The binder, an antibody Fv, covers a largely helical surface of the tail assembly chaperone from Bifidobacterium pseudolongum. Hydrophobic side chains there lie beside an acidic loop and the target's C-terminal tail.

Target sequence: MTAKQTATVFDQDKPKTITSCGVKVTLSPAVFDDWRIVEMIADMQDGDNTSPQLLVRFLRTLLGRDQYERAMRELEEEDGRLPVETVTGFLTGLMEGIDPNS

Starting design: VH: QVQLVQSGAEVKKPGASVKVSCKAFGYNFLLLAIHWVRQAPGQGLEWVGWILPLNDKTRYAQKFQGRVTMTRDTSISTAYMELSRLRSDDTAVYYCARLSLIQFPFRLAYWGQGTMVTVSS VL: DIQMTQSPSSVSASVGDRVTIACQASQSISSWLNWYQQRPGKAPQLLIYKASSLHSGVPSRFSGSGSGTDFTLTINSLQPEDFATYYCQQSNRFPFTFGGGTKLEIK

In silico complex, binder last:
Amino acid sequence: MTAKQTATVFDQDKPKTITSCGVKVTLSPAVFDDWRIVEMIADMQDGDNTSPQLLVRFLRTLLGRDQYERAMRELEEEDGRLPVETVTGFLTGLMEGIDPNS
Amino acid sequence: QVQLVQSGAEVKKPGASVKVSCKAFGYNFLLLAIHWVRQAPGQGLEWVGWILPLNDKTRYAQKFQGRVTMTRDTSISTAYMELSRLRSDDTAVYYCARLSLIQFPFRLAYWGQGTMVTVSS
Amino acid sequence: DIQMTQSPSSVSASVGDRVTIACQASQSISSWLNWYQQRPGKAPQLLIYKASSLHSGVPSRFSGSGSGTDFTLTINSLQPEDFATYYCQQSNRFPFTFGGGTKLEIK
Repeated sequence: MTAKQTATVFDQDKPKTITSCGVKVTLSPAVFDDWRIVEMIADMQDGDNTSPQLLVRFLRTLLGRDQYERAMRELEEEDGRLPVETVTGFLTGLMEGIDPNS
Repeated sequence: QVQLVQSGAEVKKPGASVKVSCKAFGYNFLLLAIHWVRQAPGQGLEWVGWILPLNDKTRYAQKFQGRVTMTRDTSISTAYMELSRLRSDDTAVYYCARLSLIQFPFRLAYWGQGTMVTVSS
Repeated sequence: DIQMTQSPSSVSASVGDRVTIACQASQSISSWLNWYQQRPGKAPQLLIYKASSLHSGVPSRFSGSGSGTDFTLTINSLQPEDFATYYCQQSNRFPFTFGGGTKLEIK
């Protein structure tokens, strides 16, 4: 357990509410202690910019079931479509909200 | 505040090796790749490769494969680039840089101050 | 590897001018193109990412456009601090590759 304290990414003291693409979500500091989040962060930096499967899994894990499902509903087009570009733009905005100087 | 601080200038003879350090501040060093980019005097920028501190994984530009080794020491949040069998055309400023965000869009938002490596007989 | 061709290699301009710099990729890179500014003796600084998004703190007189293979950086109403060398860089795939640079000089 002590080896994992160095896996935290950002300021972990308080939950942070972020708005991206008009959608509000709250991220618990505890999500950045999750080894699966840490591994996905590493894999994304190794991987192709166009690997949406990894990005979707990251987003689902980051938000948890309830927030993920709500965010996806809020992002849907009127016709029920949810374009990949919309979801990747949403994730990009979340990451910018976590680290606004990036 | 994110900051990357590099070791000082080096003068080397052809055939030697050089090891440049890059100490990271202001973020969790393990989670974001350190990229290395060089610039010969009066020339443009050339990507050398990256290291992921978390798992020590690396990727090198083909041109440097076999001569470059990137490592890190997680206890002091420091990345290293070692270039061996130096020749005069390796004379350049070597920069470390960190990605702005995790995956996409890839962009190098934070740069070290650069380390001048001069290779001369 | 993806070759990045930048033009012009240099340009002379006056404060207040509008300058356009072109960058061309040897194959489609979608919108995965970044622009950097480098002042003499300094490290490069990110200006624009994903072809047209301004990095935090970058003045709005900078803009980028393009997709596929052809990209443009535009600087409106040049300021004294804008005289520097500008590089495009593709981030579509490794190895990252840079354009040859455009040196913007004061007239």

Residues are numbered sequentially along each chain, not by an antibody convention. All structures are modelled, and every outcome is a prediction drawn from the computed interface rather than a measurement. Each variant is compared with the current lead, initially the starting design.

## Variant 1: heavy R107Y

Heavy R107Y, in CDR-H3, leaves predicted binding about the same and is not kept. Arginine forms a salt bridge with target E96, whereas tyrosine finds no lasting partner, which suggests that the bridge contributes little overall.

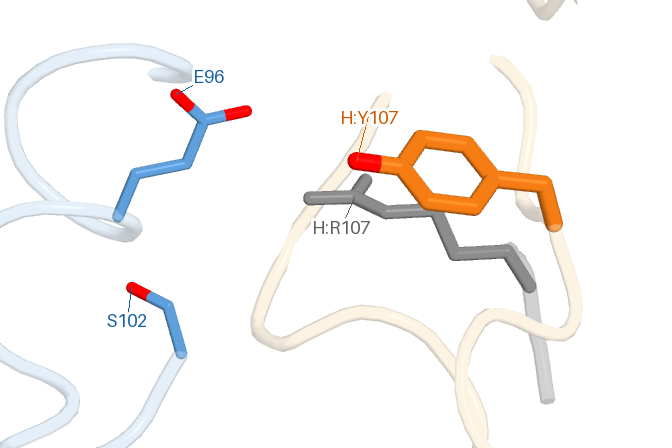
Heavy R107Y near target E96 and S102, with the old side chain gray, the new one orange and target residues blue. Only one of the repeated predictions is pictured each time, with dashes for its possible hydrogen bonds; the text goes by what most predictions agree on, which may be fewer bonds.

## Variant 2: light N92S

Light N92S, in CDR-L3, scores level with the current lead and is set aside. Neither residue engages the target consistently, and an added contact between heavy L101 and target I98 brings no clear benefit.

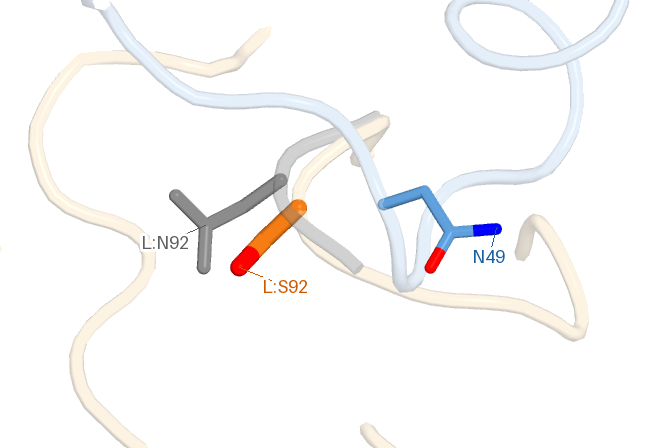
Light N92S with target N49.

## Variant 3: light F94Y

With light F94Y, in CDR-L3, the modelled interface improves, and this variant becomes the current lead. Phenylalanine only grazes target Q45, D46 and G47. Tyrosine rests against target D46 and hydrogen-bonds to the Q45 backbone, so its hydroxyl appears to suit this polar patch. The pose also shifts and several heavy-chain contacts change, so the benefit may not be wholly local.

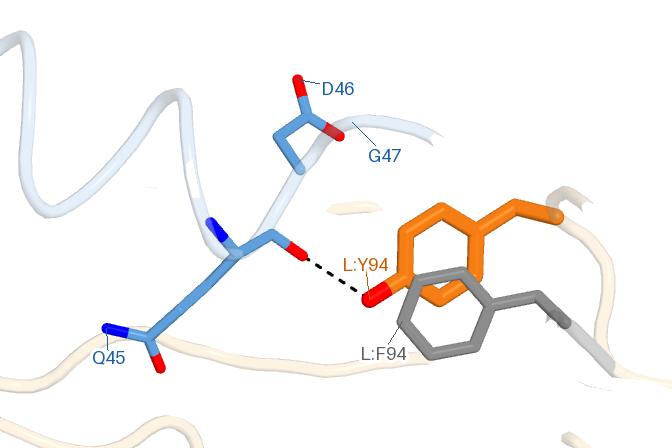
Light F94Y beside target Q45, D46 and G47.

## Variant 4: heavy F106Y

The predicted effect of heavy F106Y, in CDR-H3, is neutral, and phenylalanine stays. Both rings lie against target M44 and Q45, and tyrosine adds hydrogen bonds to the backbone of target M44 and G47. These may only repay the cost of stripping water from the hydroxyl.

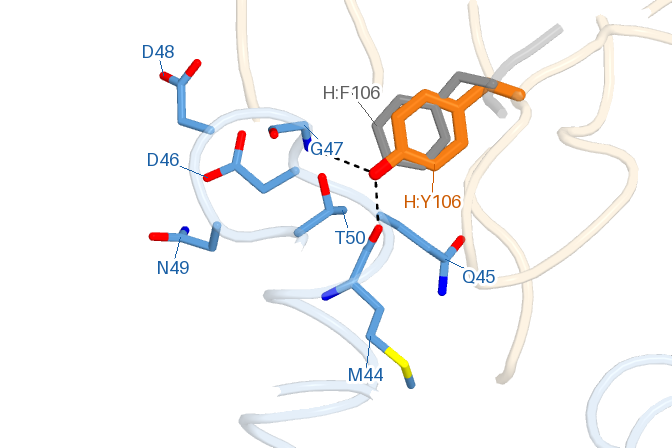
Heavy F106Y along target residues M44 to T50.

## Variant 5: heavy L101S

Predicted binding is stronger with heavy L101S, in CDR-H3, and the replacement is carried forward. Leucine and serine both touch target T92. Elsewhere, heavy P105 gains contact with target Q45 and T50, and heavy Q103 with target L55, while heavy F106 and light Y94 lose contacts around target Q45. The smaller, polar side chain may let the loop settle more favorably.

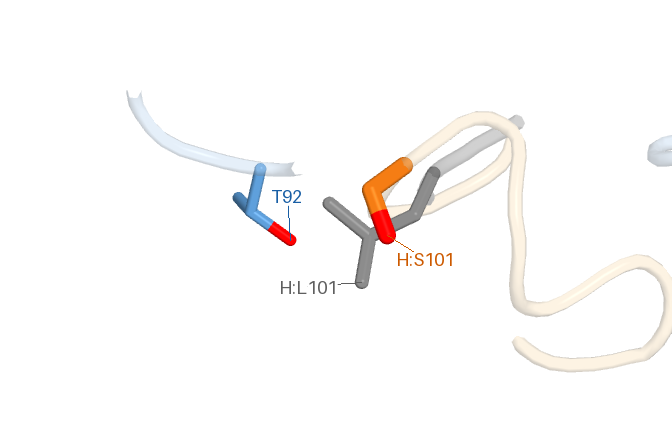
Heavy L101S next to target T92.

## Variant 6: heavy N55I

Heavy N55I, in CDR-H2, scores below the current lead and is dropped. Asparagine sits against target V38, but isoleucine, although more hydrophobic, only skims target V38 and A42. Heavy L52 also loses target I41, and CDR-H1 gives up contacts, suggesting that the branched side chain fits the loop poorly.

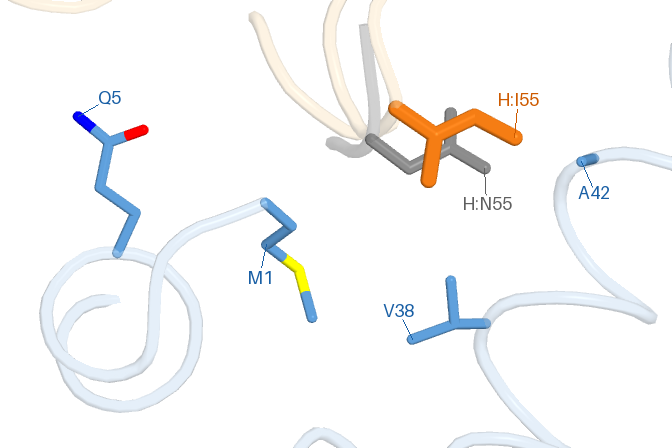
Heavy N55I with target M1, Q5, V38 and A42.

## Variant 7: heavy K57Y

Heavy K57Y, in CDR-H2, weakens predicted binding, so lysine is retained. Its salt bridges with target D43 and D46 give way to a hydrogen bond from tyrosine to D46. A neutral donor seems a poor substitute for a positive charge on this acidic patch.

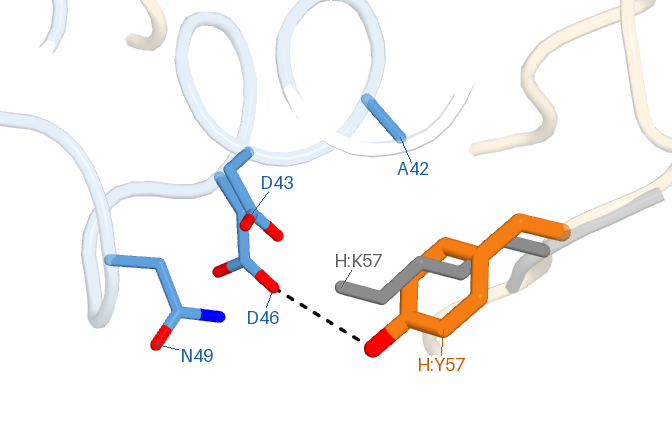
Heavy K57Y near target A42, D43, D46 and N49.

## Variant 8: heavy A33Y

With heavy A33Y, in CDR-H1, the modelled interface deteriorates sharply, and alanine stays. The backbone hydrogen bond to target Q45 survives, and tyrosine adds contacts with target A42 and Q45. However, the pose shifts: heavy W50 and K57 lose target D46, and heavy R59 loses its salt bridge with target D48. The ring probably needs more room than the site offers.

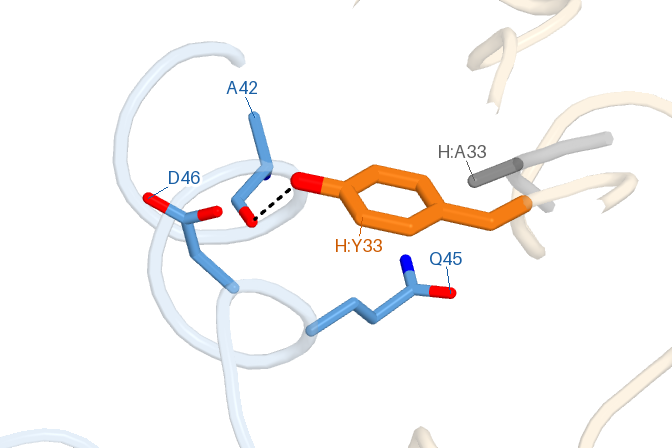
Heavy A33Y beside target A42, Q45 and D46.

## Variant 9: heavy N28T

Heavy N28T, in CDR-H1, has a strongly negative predicted effect and is discarded. Asparagine hydrogen-bonds to the backbone of target V9, whereas threonine bonds to target D99. The binder moves, gaining contacts with target N101 but separating heavy L31 from target V9 and I98. The new tail contacts apparently cannot make up for the lost hydrogen bond and hydrophobic packing.

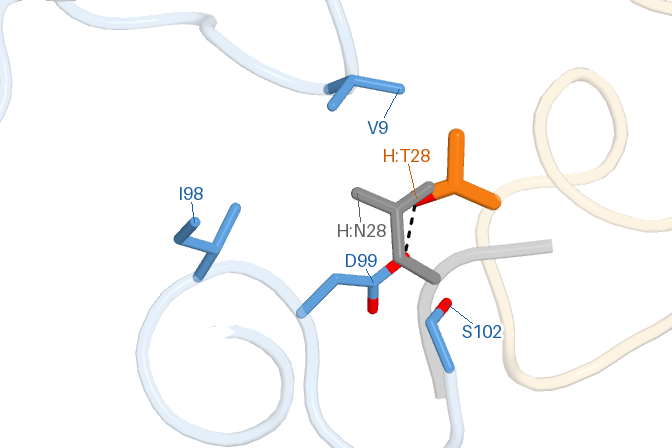
Heavy N28T with target V9, I98, D99 and S102.

## Variant 10: heavy Q103L

Predicted binding is weaker with heavy Q103L, in CDR-H3, and the current lead stands. Glutamine touches target L55 and L91 while hydrogen-bonding to target T92 and the T88 backbone. Leucine contacts target L91 and T92, but its side chain cannot form those bonds, which likely contributes to the decline.

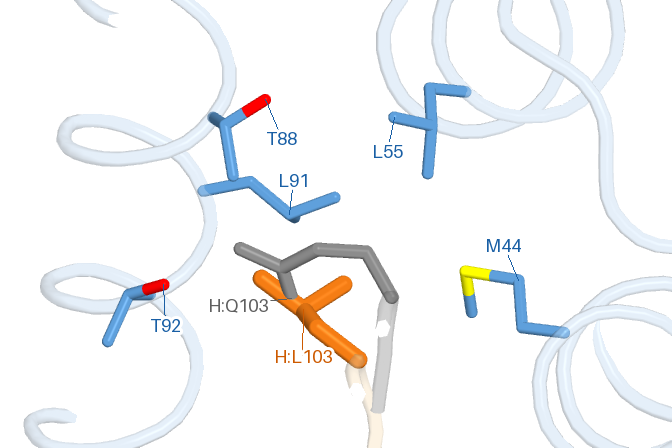
Heavy Q103L among target M44, L55, T88, L91 and T92.

## Variant 11: heavy L52R

Heavy L52R, in CDR-H2, scores far below the current lead and is rejected. Leucine covers target I41 and A42. With arginine the binder cannot be placed reliably, so its contacts are unknown, although a long, charged side chain is plausibly ill suited to this nonpolar patch.

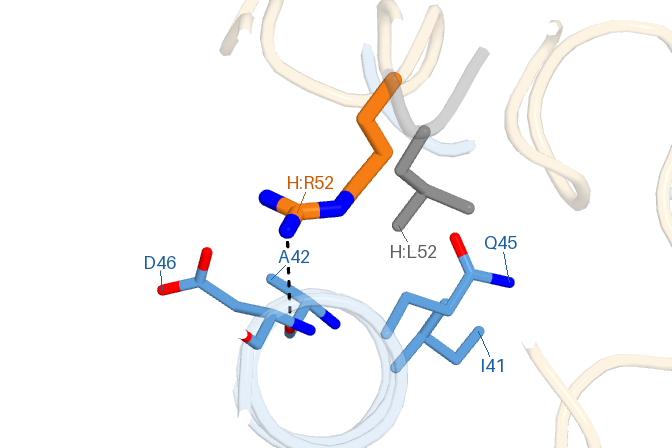
Heavy L52R with target I41, A42, Q45 and D46.

## Variant 12: heavy P105T

Heavy P105T, in CDR-H3, makes predicted binding much weaker and is not adopted. Proline nestles against target Q45, D46, G47 and T50, while threonine holds no persistent contact. The pose changes and CDR-H1 loses contacts with target V9 and I98. Proline may supply both a fitting surface and a constraint on loop shape.

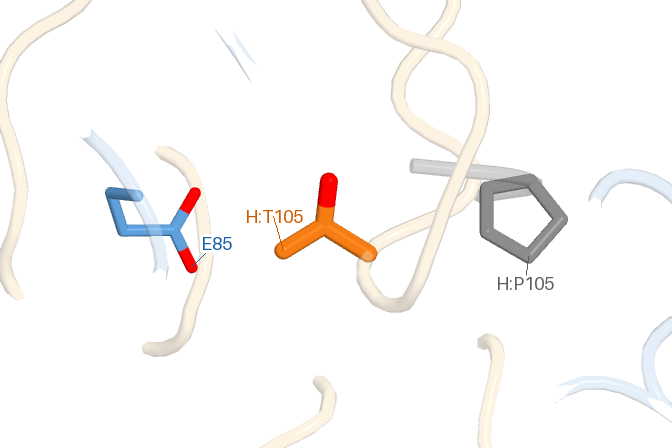
Heavy P105T with target E85, the old binder superimposed on the new pose.

## Variant 13: heavy L54M

For heavy L54M, in CDR-H2, the predicted effect is negative, and leucine remains. Both side chains meet target V38 and I41, so local contacts do not explain the result. Farther away, heavy S101 loses target T92 and heavy Q103 loses target L55.

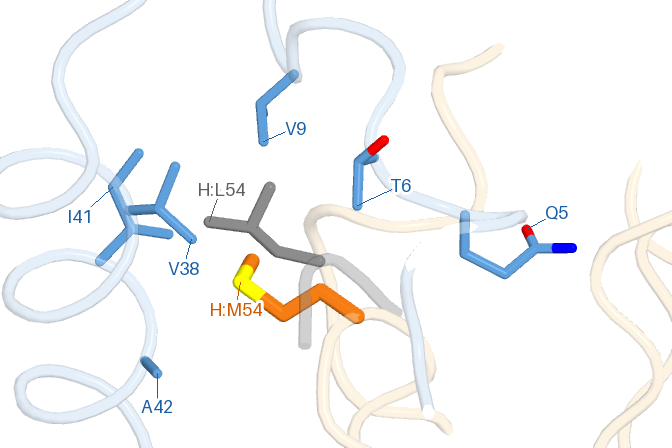
Heavy L54M near target residues including V9, V38, I41 and A42.

## Variant 14: heavy L32Y

Heavy L32Y, in CDR-H1, scores above the current lead and takes its place. Leucine only brushes target Q45, and tyrosine makes similarly faint contact with target Q45, M95 and E96. Nearby, heavy N28 gains hydrogen bonds to target N101 and the D99 backbone, and the heavy F29 backbone bonds to target N101. The ring may therefore act indirectly, by positioning its loop.

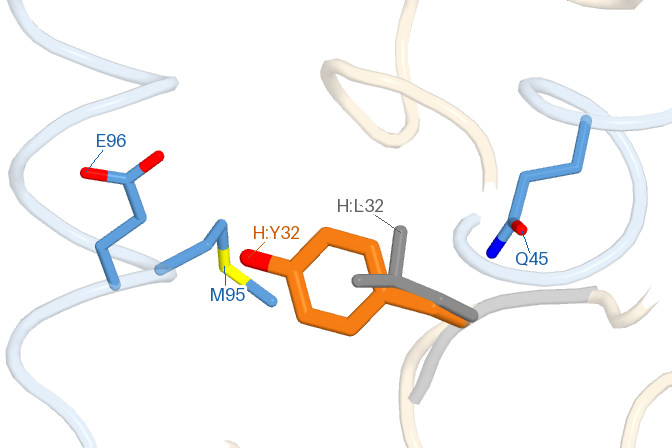
Heavy L32Y with target Q45, M95 and E96.

## Variant 15: heavy Y32S

Heavy Y32S, at the same position, causes the modelled interface to deteriorate greatly, so tyrosine is kept. Of tyrosine's faint contacts, serine retains only target Q45. The pose shifts and the tail contacts rearrange, with heavy N28 losing target I98 and its bonds to target N101 and the D99 backbone. Taken with the leucine result, this suggests that a large side chain here supports CDR-H1.

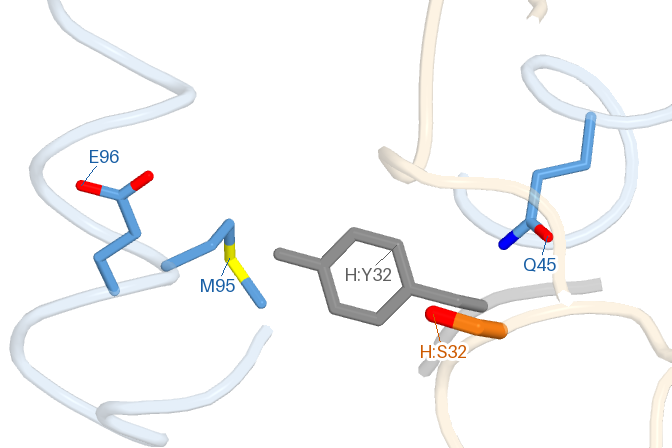
Heavy Y32S with target Q45, M95 and E96.

## Variant 16: heavy F104P

Predicted binding is essentially unchanged by heavy F104P, in CDR-H3, which is not carried forward. Phenylalanine leans on target T88, and proline on target T50. Heavy F106 and light Y94 gain contact with target Q45 as heavy L99 and P105 lose it, and these exchanges appear to cancel.

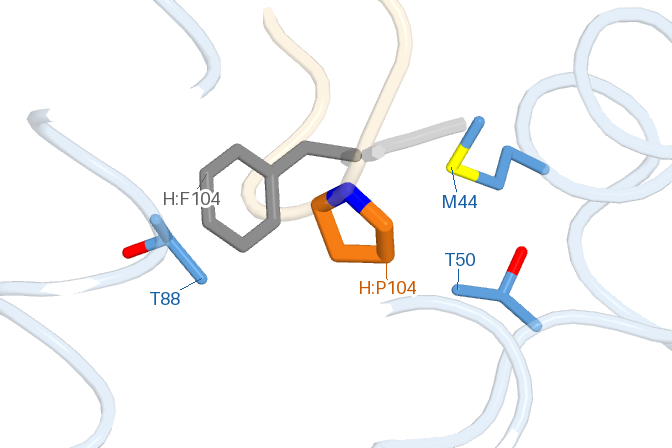
Heavy F104P near target M44, T50 and T88.

## The final design

The best design in the series is variant 14, which combines light F94Y, heavy L101S and heavy L32Y. It scores far above the starting design, and its interface is predicted with confidence.

Final sequence: VH: QVQLVQSGAEVKKPGASVKVSCKAFGYNFLLYAIHWVRQAPGQGLEWVGWILPLNDKTRYAQKFQGRVTMTRDTSISTAYMELSRLRSDDTAVYYCARLSSIQFPFRLAYWGQGTMVTVSS VL: DIQMTQSPSSVSASVGDRVTIACQASQSISSWLNWYQQRPGKAPQLLIYKASSLHSGVPSRFSGSGSGTDFTLTINSLQPEDFATYYCQQSNRYPFTFGGGTKLEIK

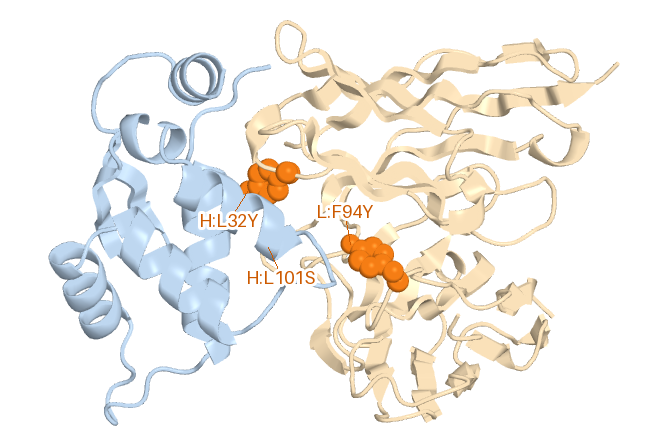
The final complex, with the target pale blue, the binder pale orange and side chains that differ from the start as orange spheres.

## What this target wants from a binder

On the helices, the predictions favor aliphatic side chains. Heavy L52 and L54 cover target V38, I41 and A42, heavy L31 meets target F32, M95 and I98, and heavy I102 lies against target M44, F58 and M95. Beside target T92 they favor hydrogen-bonding residues, with heavy S101 and Q103 each preferred to leucine.

At the acidic loop, they favor positive charge and a well-placed hydroxyl. Heavy K57 and R59 form salt bridges with target D46, R59 also reaches target D48, and light Y94 hydrogen-bonds to target D46 and the G47 backbone. Shape appears to matter as well: the preferred residues are a small alanine at heavy 33, proline at heavy 105, a large tyrosine at heavy 32, and asparagine at heavy 28 and 55. Heavy N28 links target V9 with the tail.

The predictions argue most strongly against tyrosine at heavy 33, arginine at heavy 52, serine at heavy 32 and threonine at heavy 28 or 105. Added local contacts alone do not ensure stronger predicted binding, particularly when they displace those made by other loops.